A minibinder against a Bacillota zinc peptidase

The starting design is a 66-residue minibinder with two helices, an acidic loop and an aromatic-rich strand near its C-terminus. It has no well-defined seat on its target, a zinc peptidase from Bacillota, of which the sequence here may be one domain. None of these binders has been made or assayed, so all structures and binding effects are predictions.

Target: MKELIHQLVRKYRTNCPFDIAKALGIHIRYCDLGSTTKGLYYHKLRRRFIVIHNGLTPEWERFVCAHELGHDRLHKGISRFFMEEHSYFSSGKFEQQANRFAVLLLSAGNPPLADETLDHYLPRIGLPKETALFFDHKTEQ

Starting binder: NDDEDEIFEEAIELFAKFLKLSSKAKSKKDRRKAMRKAFKEFFEFFAELDDDDDDDLYIYFFFFEQ

In silico complex, binder last:
Amino acid sequence: MKELIHQLVRKYRTNCPFDIAKALGIHIRYCDLGSTTKGLYYHKLRRRFIVIHNGLTPEWERFVCAHELGHDRLHKGISRFFMEEHSYFSSGKFEQQANRFAVLLLSAGNPPLADETLDHYLPRIGLPKETALFFDHKTEQ
Amino acid sequence: NDDEDEIFEEAIELFAKFLKLSSKAKSKKDRRKAMRKAFKEFFEFFAELDDDDDDDLYIYFFFFEQ
């Protein structure tokens, strides 16, 4: 996963998920997705969309955009999305990978300072505090 | 292009409508049932537009409950 992130950041010269998505030809839309859904990604007719809930903070918009971009990069054509319905209500493997993709992309080129806690790091790079759950010490693997 | 944009905007609005309805469900089981209905409606929308296209629909969601 780190190799994929490094290739994306080098190719597009940014870690901004909005800029990368636009460069990949992915359409970004904002819509009211209700109280439980923060975003979605879909692909049909050779078109790709990232839809972001319009009630989010800028920090959450960035994270959601990066998360859905992770599905485009990692989960394209792997399984029919209705083959395993459990993914909607579970923190399944695909969702864990998309969350890890997001934190790696958004932290790329701006690592934590020495002795910096996540409570200070996440606001500094513009990520929601709640995304601390997705920082994985095994990202070095 | 304008016609294609309108079609995809209609699809987003349709799916958002069902997502909003599903978020009102009182249990995880009821949300799952509502989401299955939302997926069915979304697929039927594209099936009416896409007679000979072999492209599968790929869709992923992000939920973050605290």

Each mutant is built on the current lead, the best design so far, and compared with it. Changes are always in the binder.

The first mutant combines L57I in the loop with F61M in the strand, and predicted affinity decreases. Both positions stay hydrophobic, but neither design docks convincingly, so contacts offer no explanation.

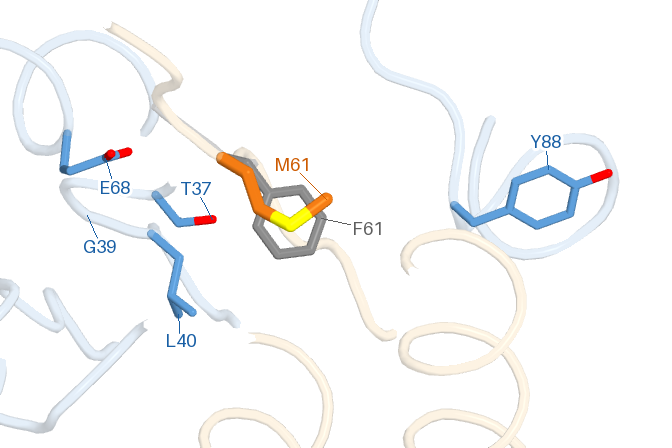
F61M near target T37, L40 and Y88, with the old side chain gray, the new one orange and target residues blue. Only one of the repeated predictions is pictured each time, with dashes for its possible hydrogen bonds; the text goes by what most predictions agree on, which may be fewer bonds.

D55S in the loop and I59L in the strand are predicted to be harmless. Removing a charge and shifting an aliphatic branch leaves the placement just as uncertain, and the start remains the current lead.

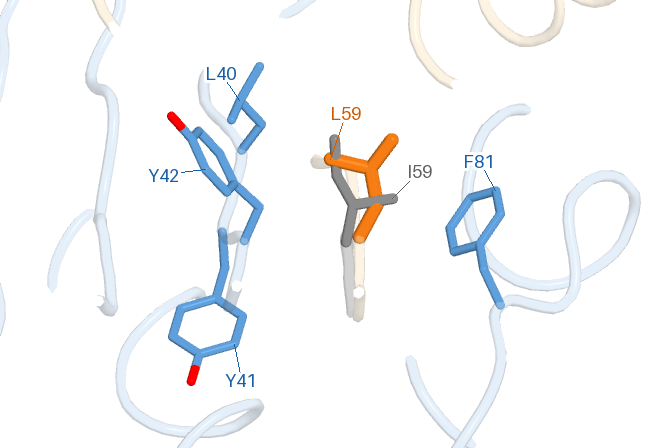
I59L with target L40, Y41 and Y42.

D50A and F64D, in the loops on either side of the strand, leave predicted affinity about the same. The net charge is unchanged and there is still no reliable pose, so neither is kept.

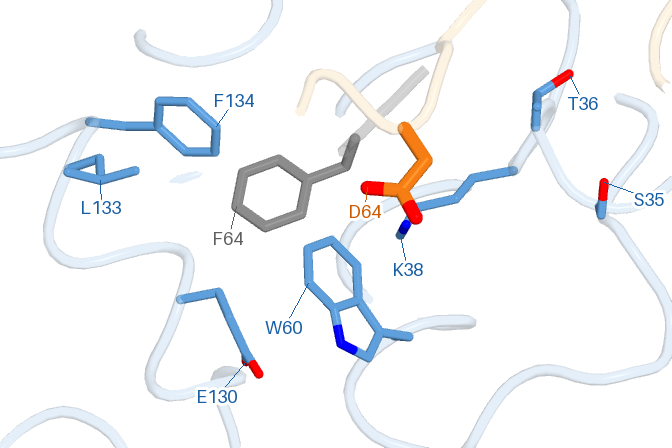
F64D with target S35, T36 and K38.

Next come E9R and S23E in the first helix, with Q66N at the C-terminus, which together are predicted to be tolerated. Rearranging polar groups does not settle the binder, and the start stays in place.

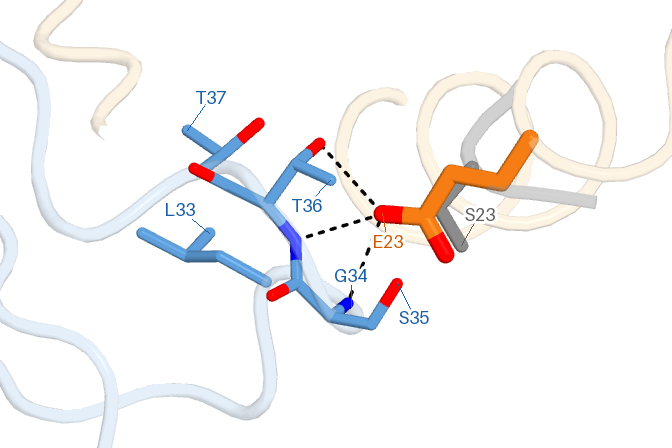
S23E with target L33, G34, T36 and T37.

With I12F in the first helix and Y58I in the strand, predicted affinity is lower. One position gains a ring and the other loses one, but without a dependable pose the cause is unclear.

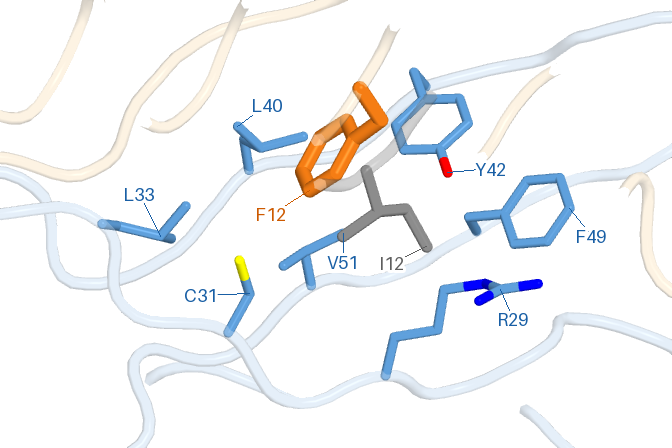
I12F with target R29, Y42, F49 and V51.

F8Q, alone in the first helix, is predicted to be advantageous. The binder now has a defined pose, in which Q8 packs against target Y42 and F49 and hydrogen-bonds to Y42 and the backbone of K44. An amide can satisfy polar partners that a phenyl ring cannot, which probably helps fix the helix in place. This becomes the current lead.

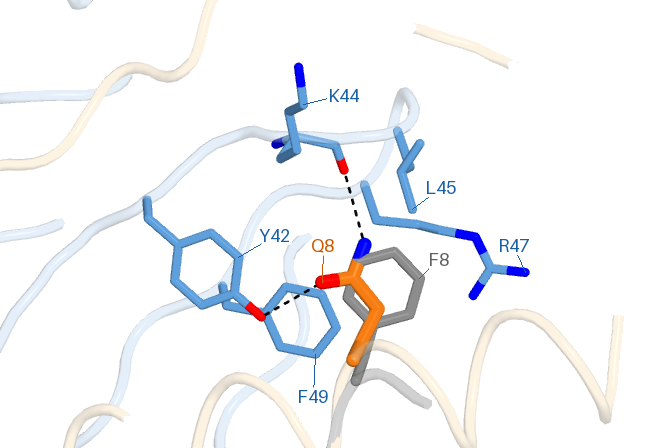
F8Q with target Y42, K44 and F49.

The following mutant carries F43Q in the second helix, F63Q in the strand and F64D just beyond it, and the modelled interface improves. Position 43 gives up its contact with target E84. Q63 still lies against target T37 and now hydrogen-bonds to it, though a backbone bond to K38 is lost. D64 covers less of the target than the phenylalanine did, but keeps its backbone bond with target T36 and adds a salt bridge to K38. Polar groups seem to suit this polar edge, although the credit cannot be divided. F64D brought no gain alongside D50A, perhaps because that binder had no settled pose. All three are carried forward.

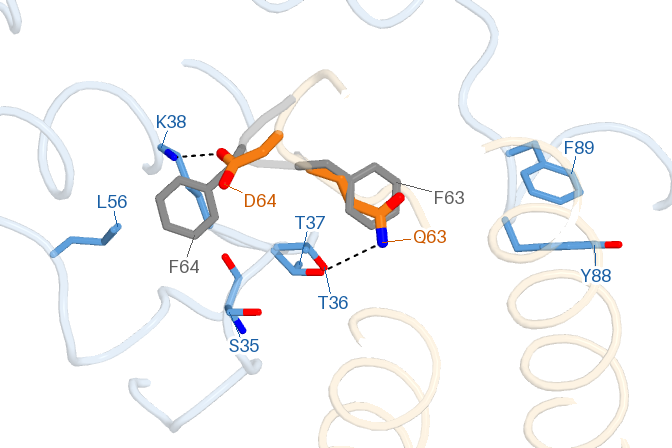
F64D and F63Q with target T36, T37 and K38.

F15W, in the first helix, is predicted to be harmful. The phenylalanine touches target L40 and Y42, whereas tryptophan keeps only Y42. The larger ring probably fits this hydrophobic patch less well, so F15 stays.

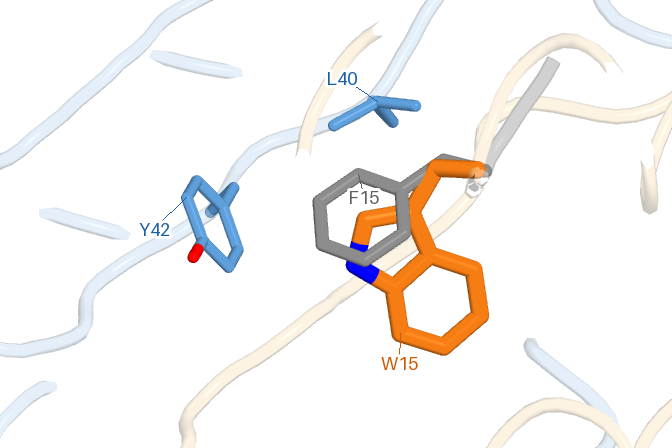
F15W with target L40 and Y42.

Predicted affinity hardly moves with E4K in the first helix and F46W in the second. A salt bridge to target R47 gives way to a lysine uncomfortably near target R46, while W46 rests on target K44 and L45 as before. New contacts from binder K20 and S23 to target L33 and G34 may offset the poorer charge pairing. Neither change is kept.

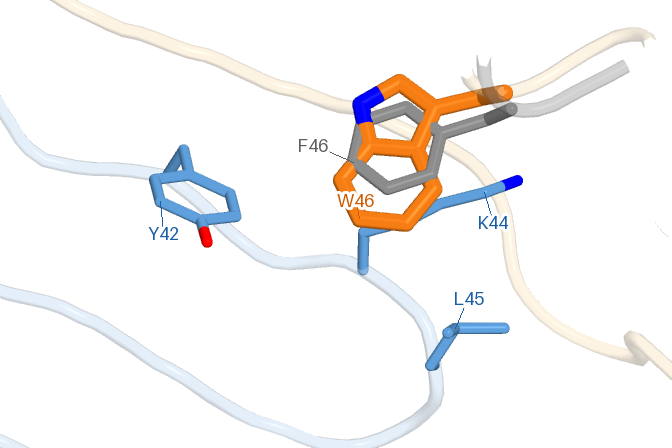
F46W with target Y42, K44 and L45.

F39Y in the second helix and Y58E in the strand increase predicted affinity. Position 39 loses its contact with target Y88. E58 no longer packs against target H43, but preserves the backbone pairing with it and adds a hydrogen bond to the backbone of G77. In the binder's loop, D53 takes over from D55 in bonding to the backbone of target L45. The G77 bond is a plausible source of the gain, though it is not isolated, and both changes join the current lead.

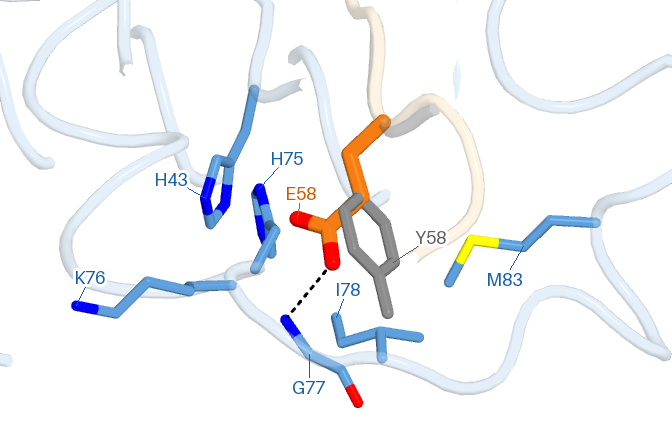
Y58E with target H43 and G77.

A16I and L19Q in the first helix, with D55L in the loop, are predicted to be severely damaging. The defined pose disappears. In the current lead, A16 grazes target C31, D32 and L33, L19 lies against L33 and T37, and D55 makes a backbone bond to K44. Crowding at 16, weaker hydrophobic packing at 19 or a disturbed loop could each be responsible.

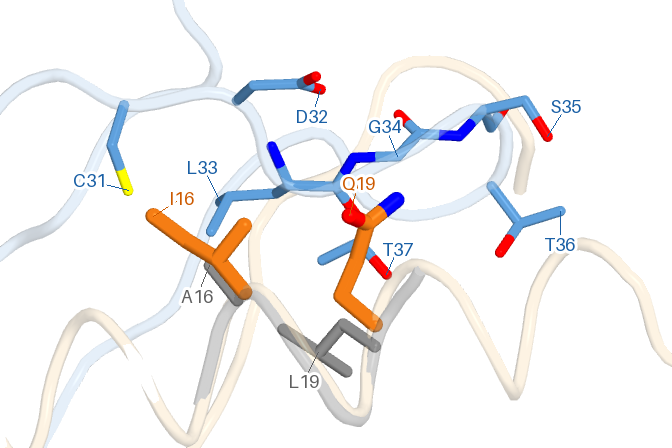
L19Q and A16I, laid onto the earlier design's pose, with target C31, D32, L33 and T37.

The modelled interface deteriorates sharply with F46Y in the second helix, D56E in the loop and I59F in the strand. Y46 still touches target K44 and L45, and F59 still touches Y42. E56 stays against target R80 but loses the salt bridge, while binder F62 gains a contact with target G39. These modest differences do not explain so large a drop, and the mutant is set aside.

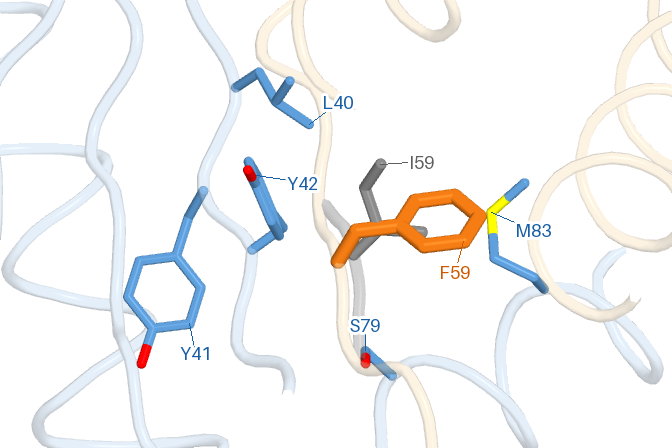
I59F with target L40, Y41 and Y42.

For Q8S and A16R in the first helix, with L57H in the loop, predicted affinity is far lower. The binder again has no reliable placement. Serine is probably too short to reproduce the bonds from Q8 to target Y42 and K44, arginine adds bulk beside target C31 to L33, and histidine replaces a leucine that lay against target Y42 and K44. Their effects cannot be separated.

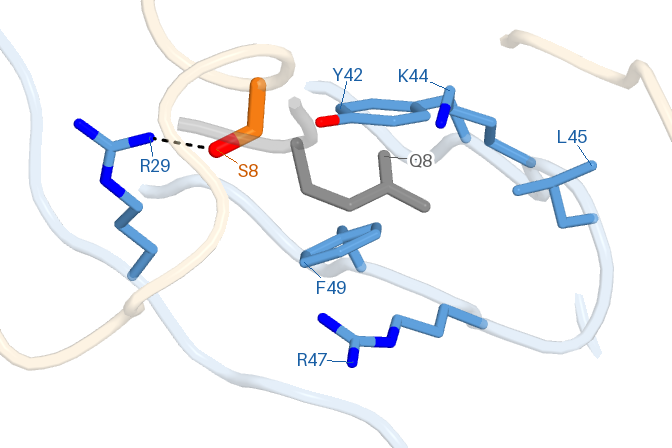
Q8S with target Y42, K44 and F49.

N1S at the N-terminus and A16L in the first helix are predicted to be very harmful. Position 1 makes no lasting contact in either form. L16 packs against target L33 and binder F61 gains Y88, but binder I12 loses target R29 and binder L19 loses L33 and T37. The leucine may be propping the helix away from the surface. That would fit the poor results with isoleucine and arginine here, though none was tried alone. A16 stays.

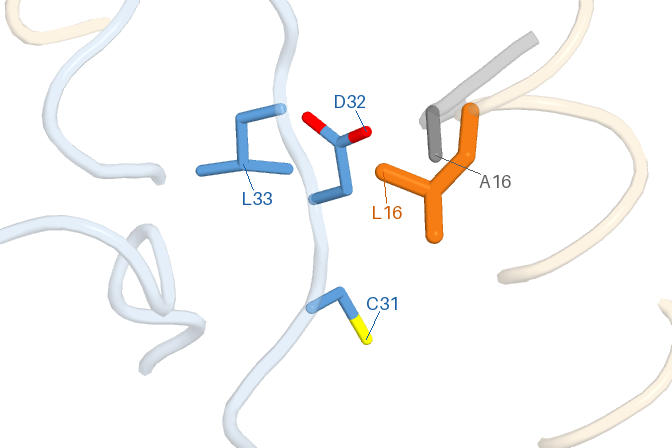
A16L with target C31, D32 and L33.

With K20R in the first helix and F61V in the strand, predicted affinity is higher. The lysine's salt bridge to target D32 is replaced by a hydrogen bond to that residue's backbone, and the arginine lies along D32, L33 and G34. V61 only brushes target L40, where the phenylalanine packed. Elsewhere, binder F42 reaches target Y42 and binder D55 gains a salt bridge to target K44, while binder F15, L19 and D53 lose some contact. Arginine's broader reach or valine's preference for strands could underlie this resettling. Both changes are adopted.

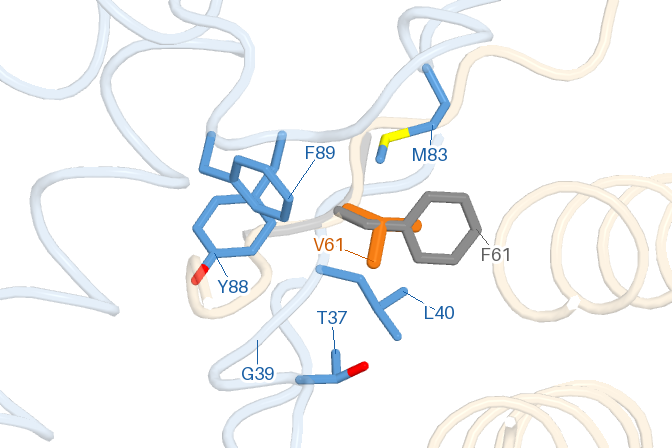
F61V with target T37, G39 and L40.

L14K in the first helix, R32E in the second and D54S in the loop lower predicted affinity. None of the original residues holds a steady contact, and among the replacements only E32 finds one, with target F89. Yet binder D55 loses its salt bridge to target K44, and binder Y60 loses target F94, so the effect appears indirect.

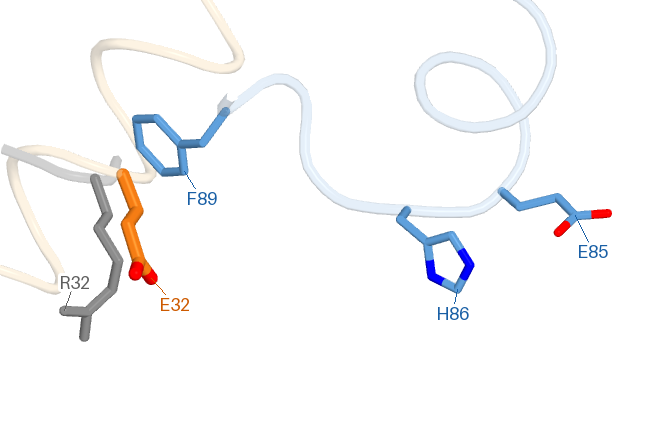
R32E with target E85, H86 and F89.

The best design is therefore the lead that gained K20R and F61V, and it also carries F8Q, F39Y, F43Q, Y58E, F63Q and F64D. Its modelled interface is confidently placed and much better than that of the start.

Final binder: NDDEDEIQEEAIELFAKFLRLSSKAKSKKDRRKAMRKAYKEFQEFFAELDDDDDDDLEIYVFQDEQ

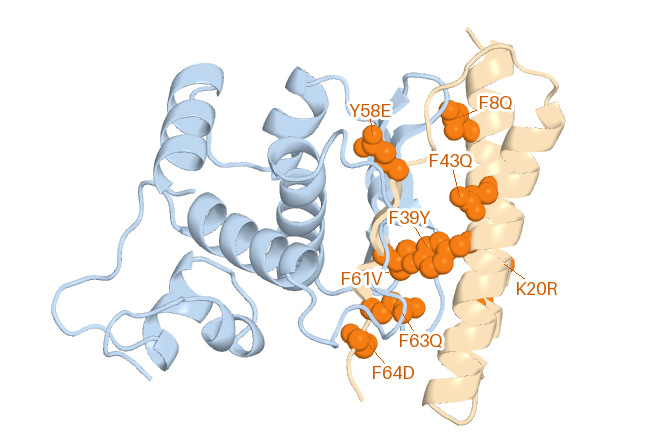
The final complex, with the target pale blue, the binder pale orange and side chains that differ from the start as orange spheres.

The predictions favor a binder that pairs its strand with the target's K38 to H43 stretch, through the backbones of binder positions 58, 60 and 62, and lays a helix alongside. Aromatic side chains anchor the strand in the final model, with Y60 against target H71, H75, F82 and F94, and F62 against target F63, V64 and H67. Binder I12, F15, F42, F46, L57 and I59 supply hydrophobic cover around target L40, Y42 and F49. Glutamine at binder position 8, bonded to target Y42 and K44, is the only gain traced to a single change.

Around this core, the favored designs are polar. Binder Q63 meets target T37 and R20 lies along target D32 to G34, while acidic binder residues 5, 9, 53, 55 and 64 pair with target R47, R29, R46, K44 and K38, respectively. The predictions argue against tryptophan at binder position 15 and, less directly, against enlarging A16, shortening Q8 or disturbing the acidic loop.